# Fitting a nanobody to collagen XXI

How can a binder grip a surface where charged and polar groups, which are costly to strip of water, lie among hydrophobic side chains? That is the problem posed by this site on the thrombospondin N-terminal-like domain of human collagen XXI.

Target sequence: GFDILLGLDVNKKVKKRIQLSPKKIKGYEVTSKVDLSELTSNVFPEGLPPSYVFVSTQRFKVKKIWDLWRILTIDGRPQIAVTLNGVDKILLFTTTSVINGSQVVTFANPQVKTLFDEGWHQIRLLVTEQDVTLYIDDQQIENKPLHPVLGILINGQTQIGKYSGKEETVQFDVQKLRIYCDP

Starting nanobody: EVQLVESGGGVVQPGGSLRLSCAASGFTFSDYALYWYRQAAGIERELIASIYSGGSTNYVDSVKGRFTISRDNSENTMYLQMNSLRAEDTGLYYCARVEYDYVWGSYETFDYWGQGTLVTVSS

Predicted starting complex, target first:
Amino acid sequence: GFDILLGLDVNKKVKKRIQLSPKKIKGYEVTSKVDLSELTSNVFPEGLPPSYVFVSTQRFKVKKIWDLWRILTIDGRPQIAVTLNGVDKILLFTTTSVINGSQVVTFANPQVKTLFDEGWHQIRLLVTEQDVTLYIDDQQIENKPLHPVLGILINGQTQIGKYSGKEETVQFDVQKLRIYCDP
Amino acid sequence: EVQLVESGGGVVQPGGSLRLSCAASGFTFSDYALYWYRQAAGIERELIASIYSGGSTNYVDSVKGRFTISRDNSENTMYLQMNSLRAEDTGLYYCARVEYDYVWGSYETFDYWGQGTLVTVSS
Repeated sequence: GFDILLGLDVNKKVKKRIQLSPKKIKGYEVTSKVDLSELTSNVFPEGLPPSYVFVSTQRFKVKKIWDLWRILTIDGRPQIAVTLNGVDKILLFTTTSVINGSQVVTFANPQVKTLFDEGWHQIRLLVTEQDVTLYIDDQQIENKPLHPVLGILINGQTQIGKYSGKEETVQFDVQKLRIYCDP
Repeated sequence: EVQLVESGGGVVQPGGSLRLSCAASGFTFSDYALYWYRQAAGIERELIASIYSGGSTNYVDSVKGRFTISRDNSENTMYLQMNSLRAEDTGLYYCARVEYDYVWGSYETFDYWGQGTLVTVSS
């Protein structure tokens, strides 16, 4: 598996910690002054397989549209993104597509609105060659089909916590952000 | 209105150096990644370097080690330092800003370009 927090040196870049008990630090408080970006070739030197599991645990107050995680091309286009749309309270998943280069899957089930209650929530996306399934707090929410994917280009940047289409960092708290290639 | 204005182009001998500037206005400069592209006669515009708001950079192989992209967020200006110039570096150099936004079922990108500044490498 891949630990995206480790791959982006979050432990060195984010000074503020979230402590659950006197002796256990659980997460990171990301401020707007932190830049959580790294070359994709350093994080995913062999790219990503067509099937994988994305898991994150976060809380946030943001009401705008932002990318929890994204992999950009060298010219700044999203190849993969997990996007939290605070305007409509929905989740978007962007990946590559043989048909138009990219595809965006919208998860608008009413249960998705729970992510936006400012509490801690786990997101799990099970990505296969044929579909993607969203789980929130261990509850299966929705399964949606995917068109066949292309591989990713690794010559751009991998980032977490950015407003969509911009380089401005979102204020949010994060405990976990991982990719599992072998469920 | 988003404006990008390149300057610093000129004629230089092989092995020489030039520094290009891209002055930006009409947007919050530090919120965006910025890009240098170049276009030789008869060829499509090609990306050569990118710089993100935190200073991270990417380069295509043909310029890696010779060109350095940088930015000064306080002056709203991006730079391209070009060293060890070669004849094949001749072309029109553009700075660019790219953004994207989600539409139903997809996303759209929006490219903003300067007018370009000409670099000629010849003896």

Nothing here is measured; structures and outcomes alike are predictions. Each step makes substitutions in the baseline, the best design so far. Numbering is sequential along each chain, and residues belong to the nanobody unless marked as the target's.

## V98I+T109Y

Problem: With V98I+T109Y in CDR3, is binding tightened or loosened?

Solution: Greatly loosened, by the look of the prediction. Position 98 still only grazes the target, and Y109 rests against target R77 as threonine does. Elsewhere, Y102 loses its hydrogen bond to target D67, and S53 its bond to the target E167 backbone. The extra bulk may disturb the fit. The baseline stays.

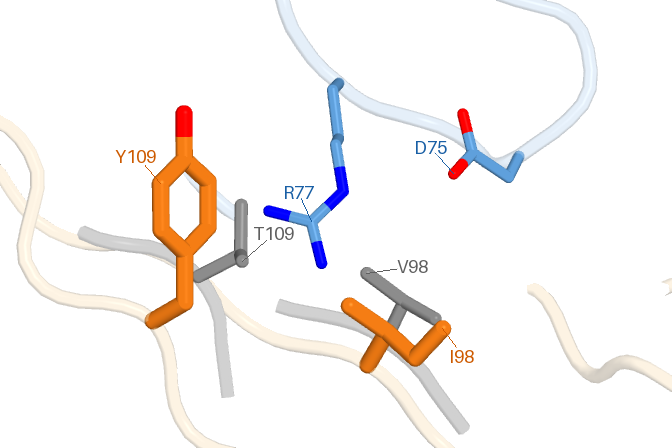
V98I+T109Y beside target D75 and R77, with old side chains gray, new ones orange and target residues blue. Each close-up shows one of several predicted models, with close polar atoms joined by dashes; the description keeps to bonds found in a majority of the models.

## D31S+G54S+S56T

Problem: Does D31S+G54S+S56T weaken or strengthen the nanobody's grip?

Solution: It slightly weakens the predicted grip and is dropped. In CDR1, S31 removes a negative charge near target E168. In CDR2, S54 gains a hydrogen bond to target D35, and T56 packs more closely against target Q157. Lost bonds from S53 to target E167 and from N58 to target Q157 may outweigh these gains.

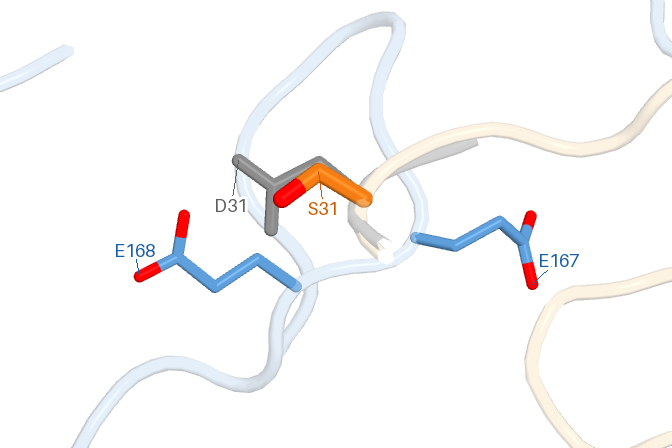
D31S beside target E167 and E168.

## W104G+G105S+T109Y

Problem: Suppose someone swaps W104G+G105S+T109Y into CDR3. Is that an upgrade for binding?

Solution: No, a predicted downgrade, so the baseline stands. Position 104 makes no lasting contact either way, 105 still only brushes the target, and 109 stays against target R77. Y102, however, loses contacts with target D67, V104 and S164, suggesting that the cost arises elsewhere in the loop.

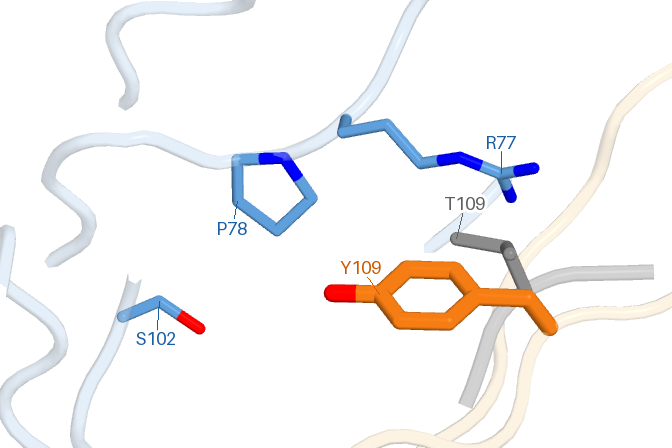
T109Y beside target R77, P78 and S102.

## W104H+T109Y

Problem: What does W104H+T109Y do to the interaction?

Solution: It loosens the modelled interaction and is set aside. Like tryptophan, H104 finds no steady partner, while Y109 keeps the contact with target R77. Y102 loses hydrogen bonds to target D67 and T83. All three steps containing T109Y break that D67 bond, which casts suspicion on the larger residue, though it is never tested alone.

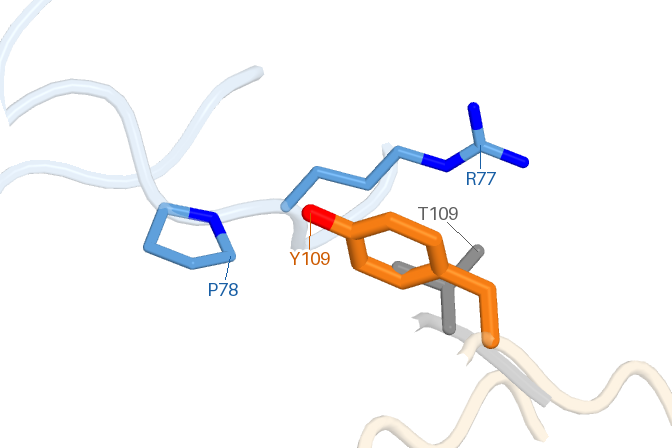
T109Y beside target R77 and P78.

## D31S+A33S+G54S+S106T

Problem: Does the D31S+A33S+G54S+S106T variant gain or lose affinity?

Solution: It gains predicted affinity and becomes the baseline. In CDR1, A33 merely touches target E167, whereas S33, with its hydroxyl, hydrogen-bonds to target Q157 and E167. S31 gives up a backbone bond to target E167 but removes a like charge near target E168, which now bonds to Y32. S54 and CDR3's T106 only skim the surface. Neutral donors plausibly suit this acidic loop, although no substitution can claim the gain alone.

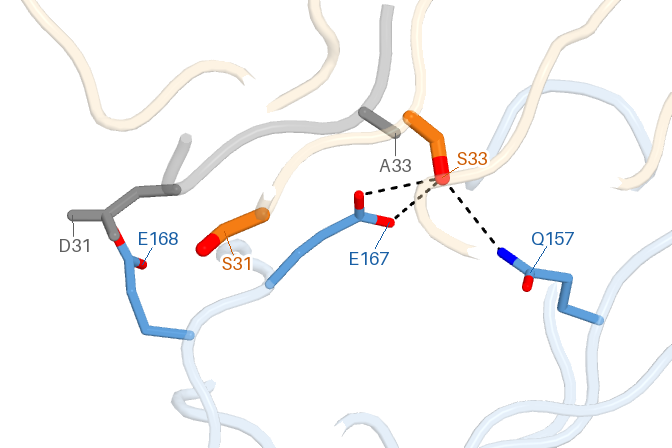
D31S+A33S beside target Q157, E167 and E168.

## S56T+Y112V

Problem: Might S56T+Y112V make this a weaker binder?

Solution: Yes, a far weaker one in the prediction, and neither substitution is kept. Position 56 touches target L39 before and after, while 112, at the end of CDR3, has no steady contact. Y32 loses contacts with target K166, E167 and E168, but the substituted residues' own contacts do not explain so large a drop.

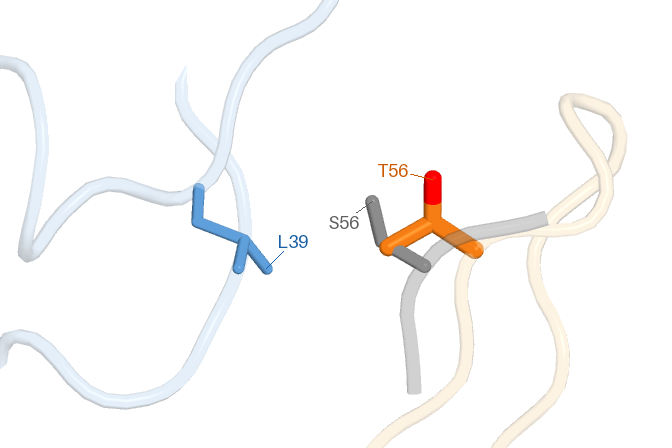
S56T beside target L39.

## N58Y+V98K

Problem: With N58Y+V98K, is binding tightened or loosened?

Solution: Tightened, going by the model, and both join the baseline. In CDR2, Y58 trades a hydrogen bond to the target N155 backbone for packing against that residue, while still touching target I74. V98 lies against target G76 and R77, whereas K98 donates a hydrogen bond to the target D75 backbone. Together, the ring's broader surface and lysine's reach seem to outweigh placing a positive charge near target R77.

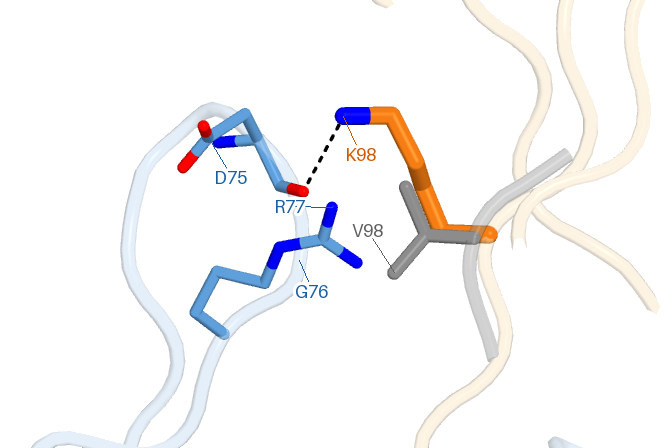
V98K beside target D75, G76 and R77.

## S33K+S53A+Y58Q+Y107W

Problem: Could you advise whether S33K+S53A+Y58Q+Y107W weakens or strengthens the grip?

Solution: It weakens the computed grip severely, so the baseline stays. Q58 bonds to the target N155 backbone, and W107 in CDR3 covers more surface than tyrosine. But K33 loses serine's hydrogen bonds to target Q157 and E167, and A53 lacks the hydroxyl that bonds to target D35. The nanobody shifts, and Y32 loses contacts with target K166 through E168. Extra packing apparently cannot replace this polar network.

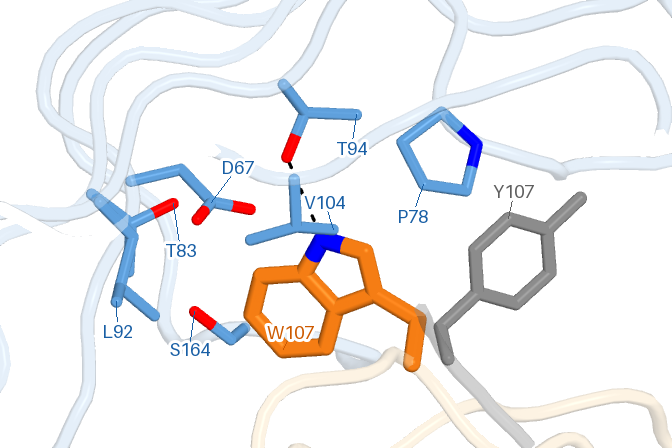
Y107W beside target P78, T83, L92, T94, V104 and S164.

## Y35R+E99W

Problem: Suppose Y35R+E99W goes in. Would binding be upgraded?

Solution: No, it is a steep predicted downgrade and is discarded. In the baseline, CDR1's Y35 lies against target D75, and CDR3's E99 forms a salt bridge with target K166, which tryptophan cannot make. The variant cannot be placed reliably on the target, so its contacts are unknown and either substitution could be responsible.

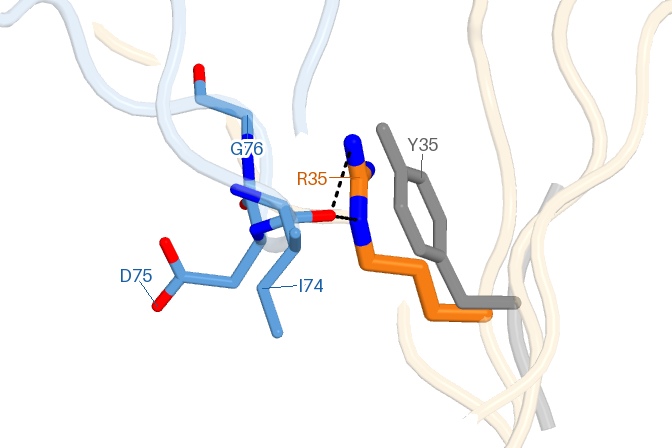
Y35R with target I74, D75 and G76.

## S50A+S56H+D101K+W104K+Y112S

Problem: Can you say what S50A+S56H+D101K+W104K+Y112S does to the interaction?

Solution: It tightens the predicted interaction, and all five substitutions carry forward. In CDR2, H56 keeps serine's contact with target L39 and adds a hydrogen bond to target E38. A50 surrenders a bond to the target I74 backbone, but Y52 gains one, and S53 bonds to target S37. The three CDR3 positions make no steady contact afterward. A better CDR2 fit may explain the gain, though the added positive charge could also matter.

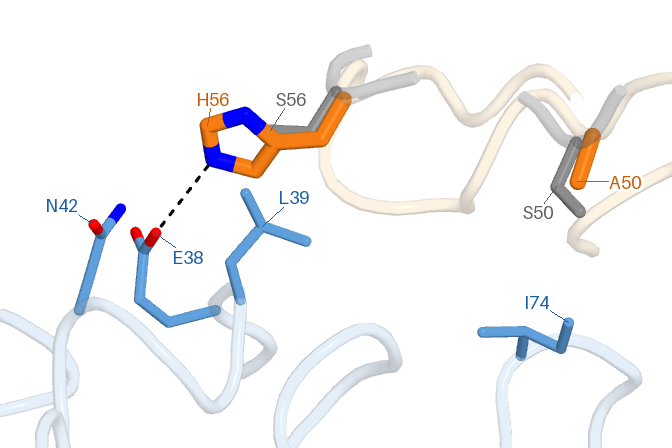
S50A+S56H beside target E38, L39, N42 and I74.

## Y58W+V103L+K104P

Problem: Does the Y58W+V103L+K104P variant gain or lose affinity?

Solution: Neither; predicted affinity is about the same, and the baseline is retained. W58 meets target I74 as tyrosine does, so the larger ring appears to add little. CDR3 positions 103 and 104 remain without stable partners.

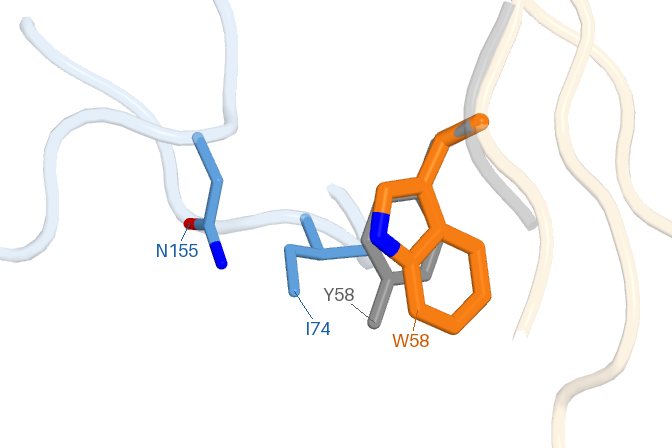
Y58W beside target I74 and N155.

## Y58N+Y107W+T109W

Problem: Might you tell me whether Y58N+Y107W+T109W makes a weaker binder?

Solution: Yes, it is expected to bind more weakly and is not kept. N58 regains its bond to the target N155 backbone, W107 leaves target R77 for T83, L92, T94 and S164, and W109 adds target P78. Meanwhile, Y32 loses packing against target K166 and E167, and S33 its bond to target Q157. Bulkier CDR3 residues may come at CDR1's expense.

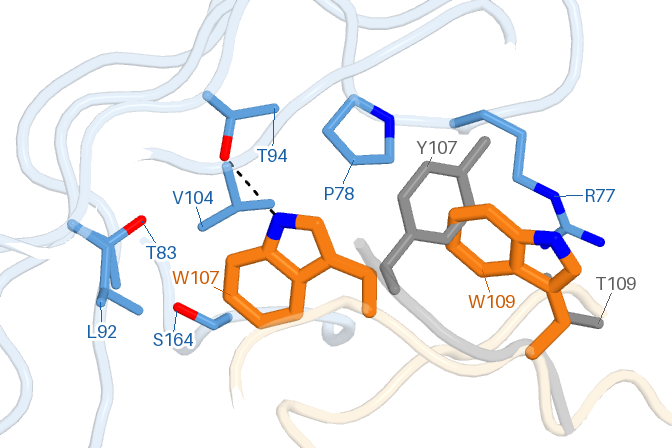
Y107W+T109W beside target R77, P78, T83, L92 and T94.

## S53K

Problem: With S53K in CDR2, is binding tightened or loosened?

Solution: Sharply loosened, according to the prediction, so S53 stays. Serine hydrogen-bonds to target D35 and S37. Lysine loses both bonds and, although it reaches the target E167 backbone, brings its charge near target K162. Y32 also loses packing against target K166 through E168. This lone substitution accounts for the loss, probably through both length and charge.

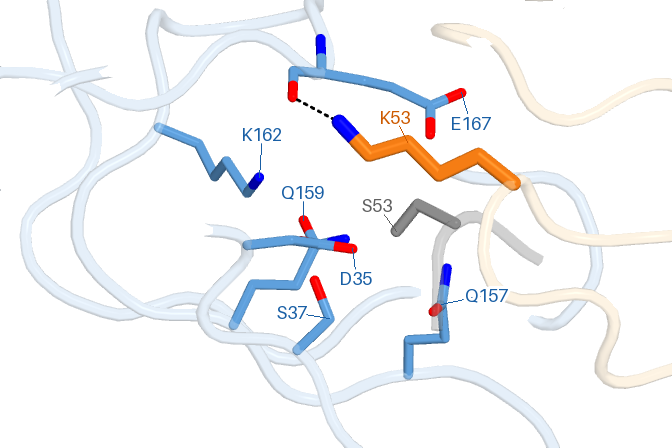
S53K beside target D35, S37, K162 and E167.

## K104P+S112L

Problem: Does K104P+S112L weaken or strengthen the grip?

Solution: Neither; the modelled grip is essentially unchanged, and the baseline stands. Both CDR3 positions lack steady contacts before and after. Y100 regains a hydrogen bond to target D67, without evident benefit.

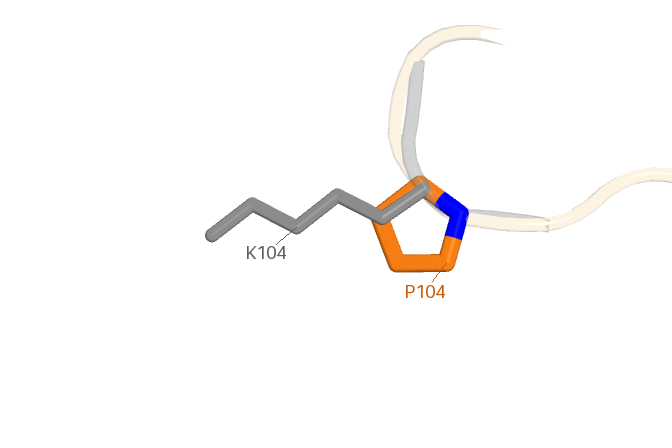
K104P, with no target residue close enough to be drawn.

## What this target wants

The best design is D31S+A33S+S50A+G54S+S56H+N58Y+V98K+D101K+W104K+S106T+Y112S, predicted to bind far better than the starting nanobody.

Final sequence: EVQLVESGGGVVQPGGSLRLSCAASGFTFSSYSLYWYRQAAGIERELIAAIYSSGHTYYVDSVKGRFTISRDNSENTMYLQMNSLRAEDTGLYYCARKEYKYVKGTYETFDSWGQGTLVTVSS

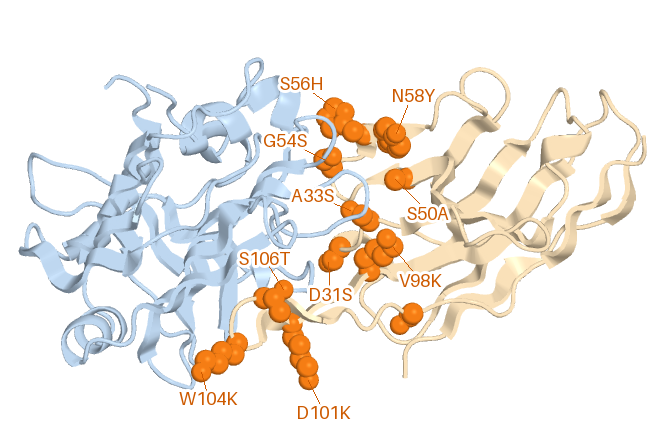
The final complex, with the target pale blue, the nanobody pale orange and side chains that differ from the start as orange spheres.

The predictions favor small hydrogen-bonding side chains facing the target's polar patch: S33 at target Q157 and E167, and S53 at target D35 and S37. Nearby, S54 bonds to target Q157, H56 reaches target E38, and the Y32 ring lies along target K166 through E168.

Aromatic rings cover the hydrophobic spots, with Y52 and Y58 against target I74, Y100 and Y107 against target P78, and Y102 against target L92 and V104. Tryptophan also seems tolerated at 58. Acidic E99 and D111 pair with target K166 and R77 respectively, while K98 bonds to the target D75 backbone.

The predictions disfavor lysine at 53 most clearly. Combined substitutions also argue, less directly, against lysine at 33, larger aromatics at 107 or 109, Y35R+E99W and S56T+Y112V. Above all, they favor keeping the CDR1 and CDR2 polar contacts over adding bulk elsewhere.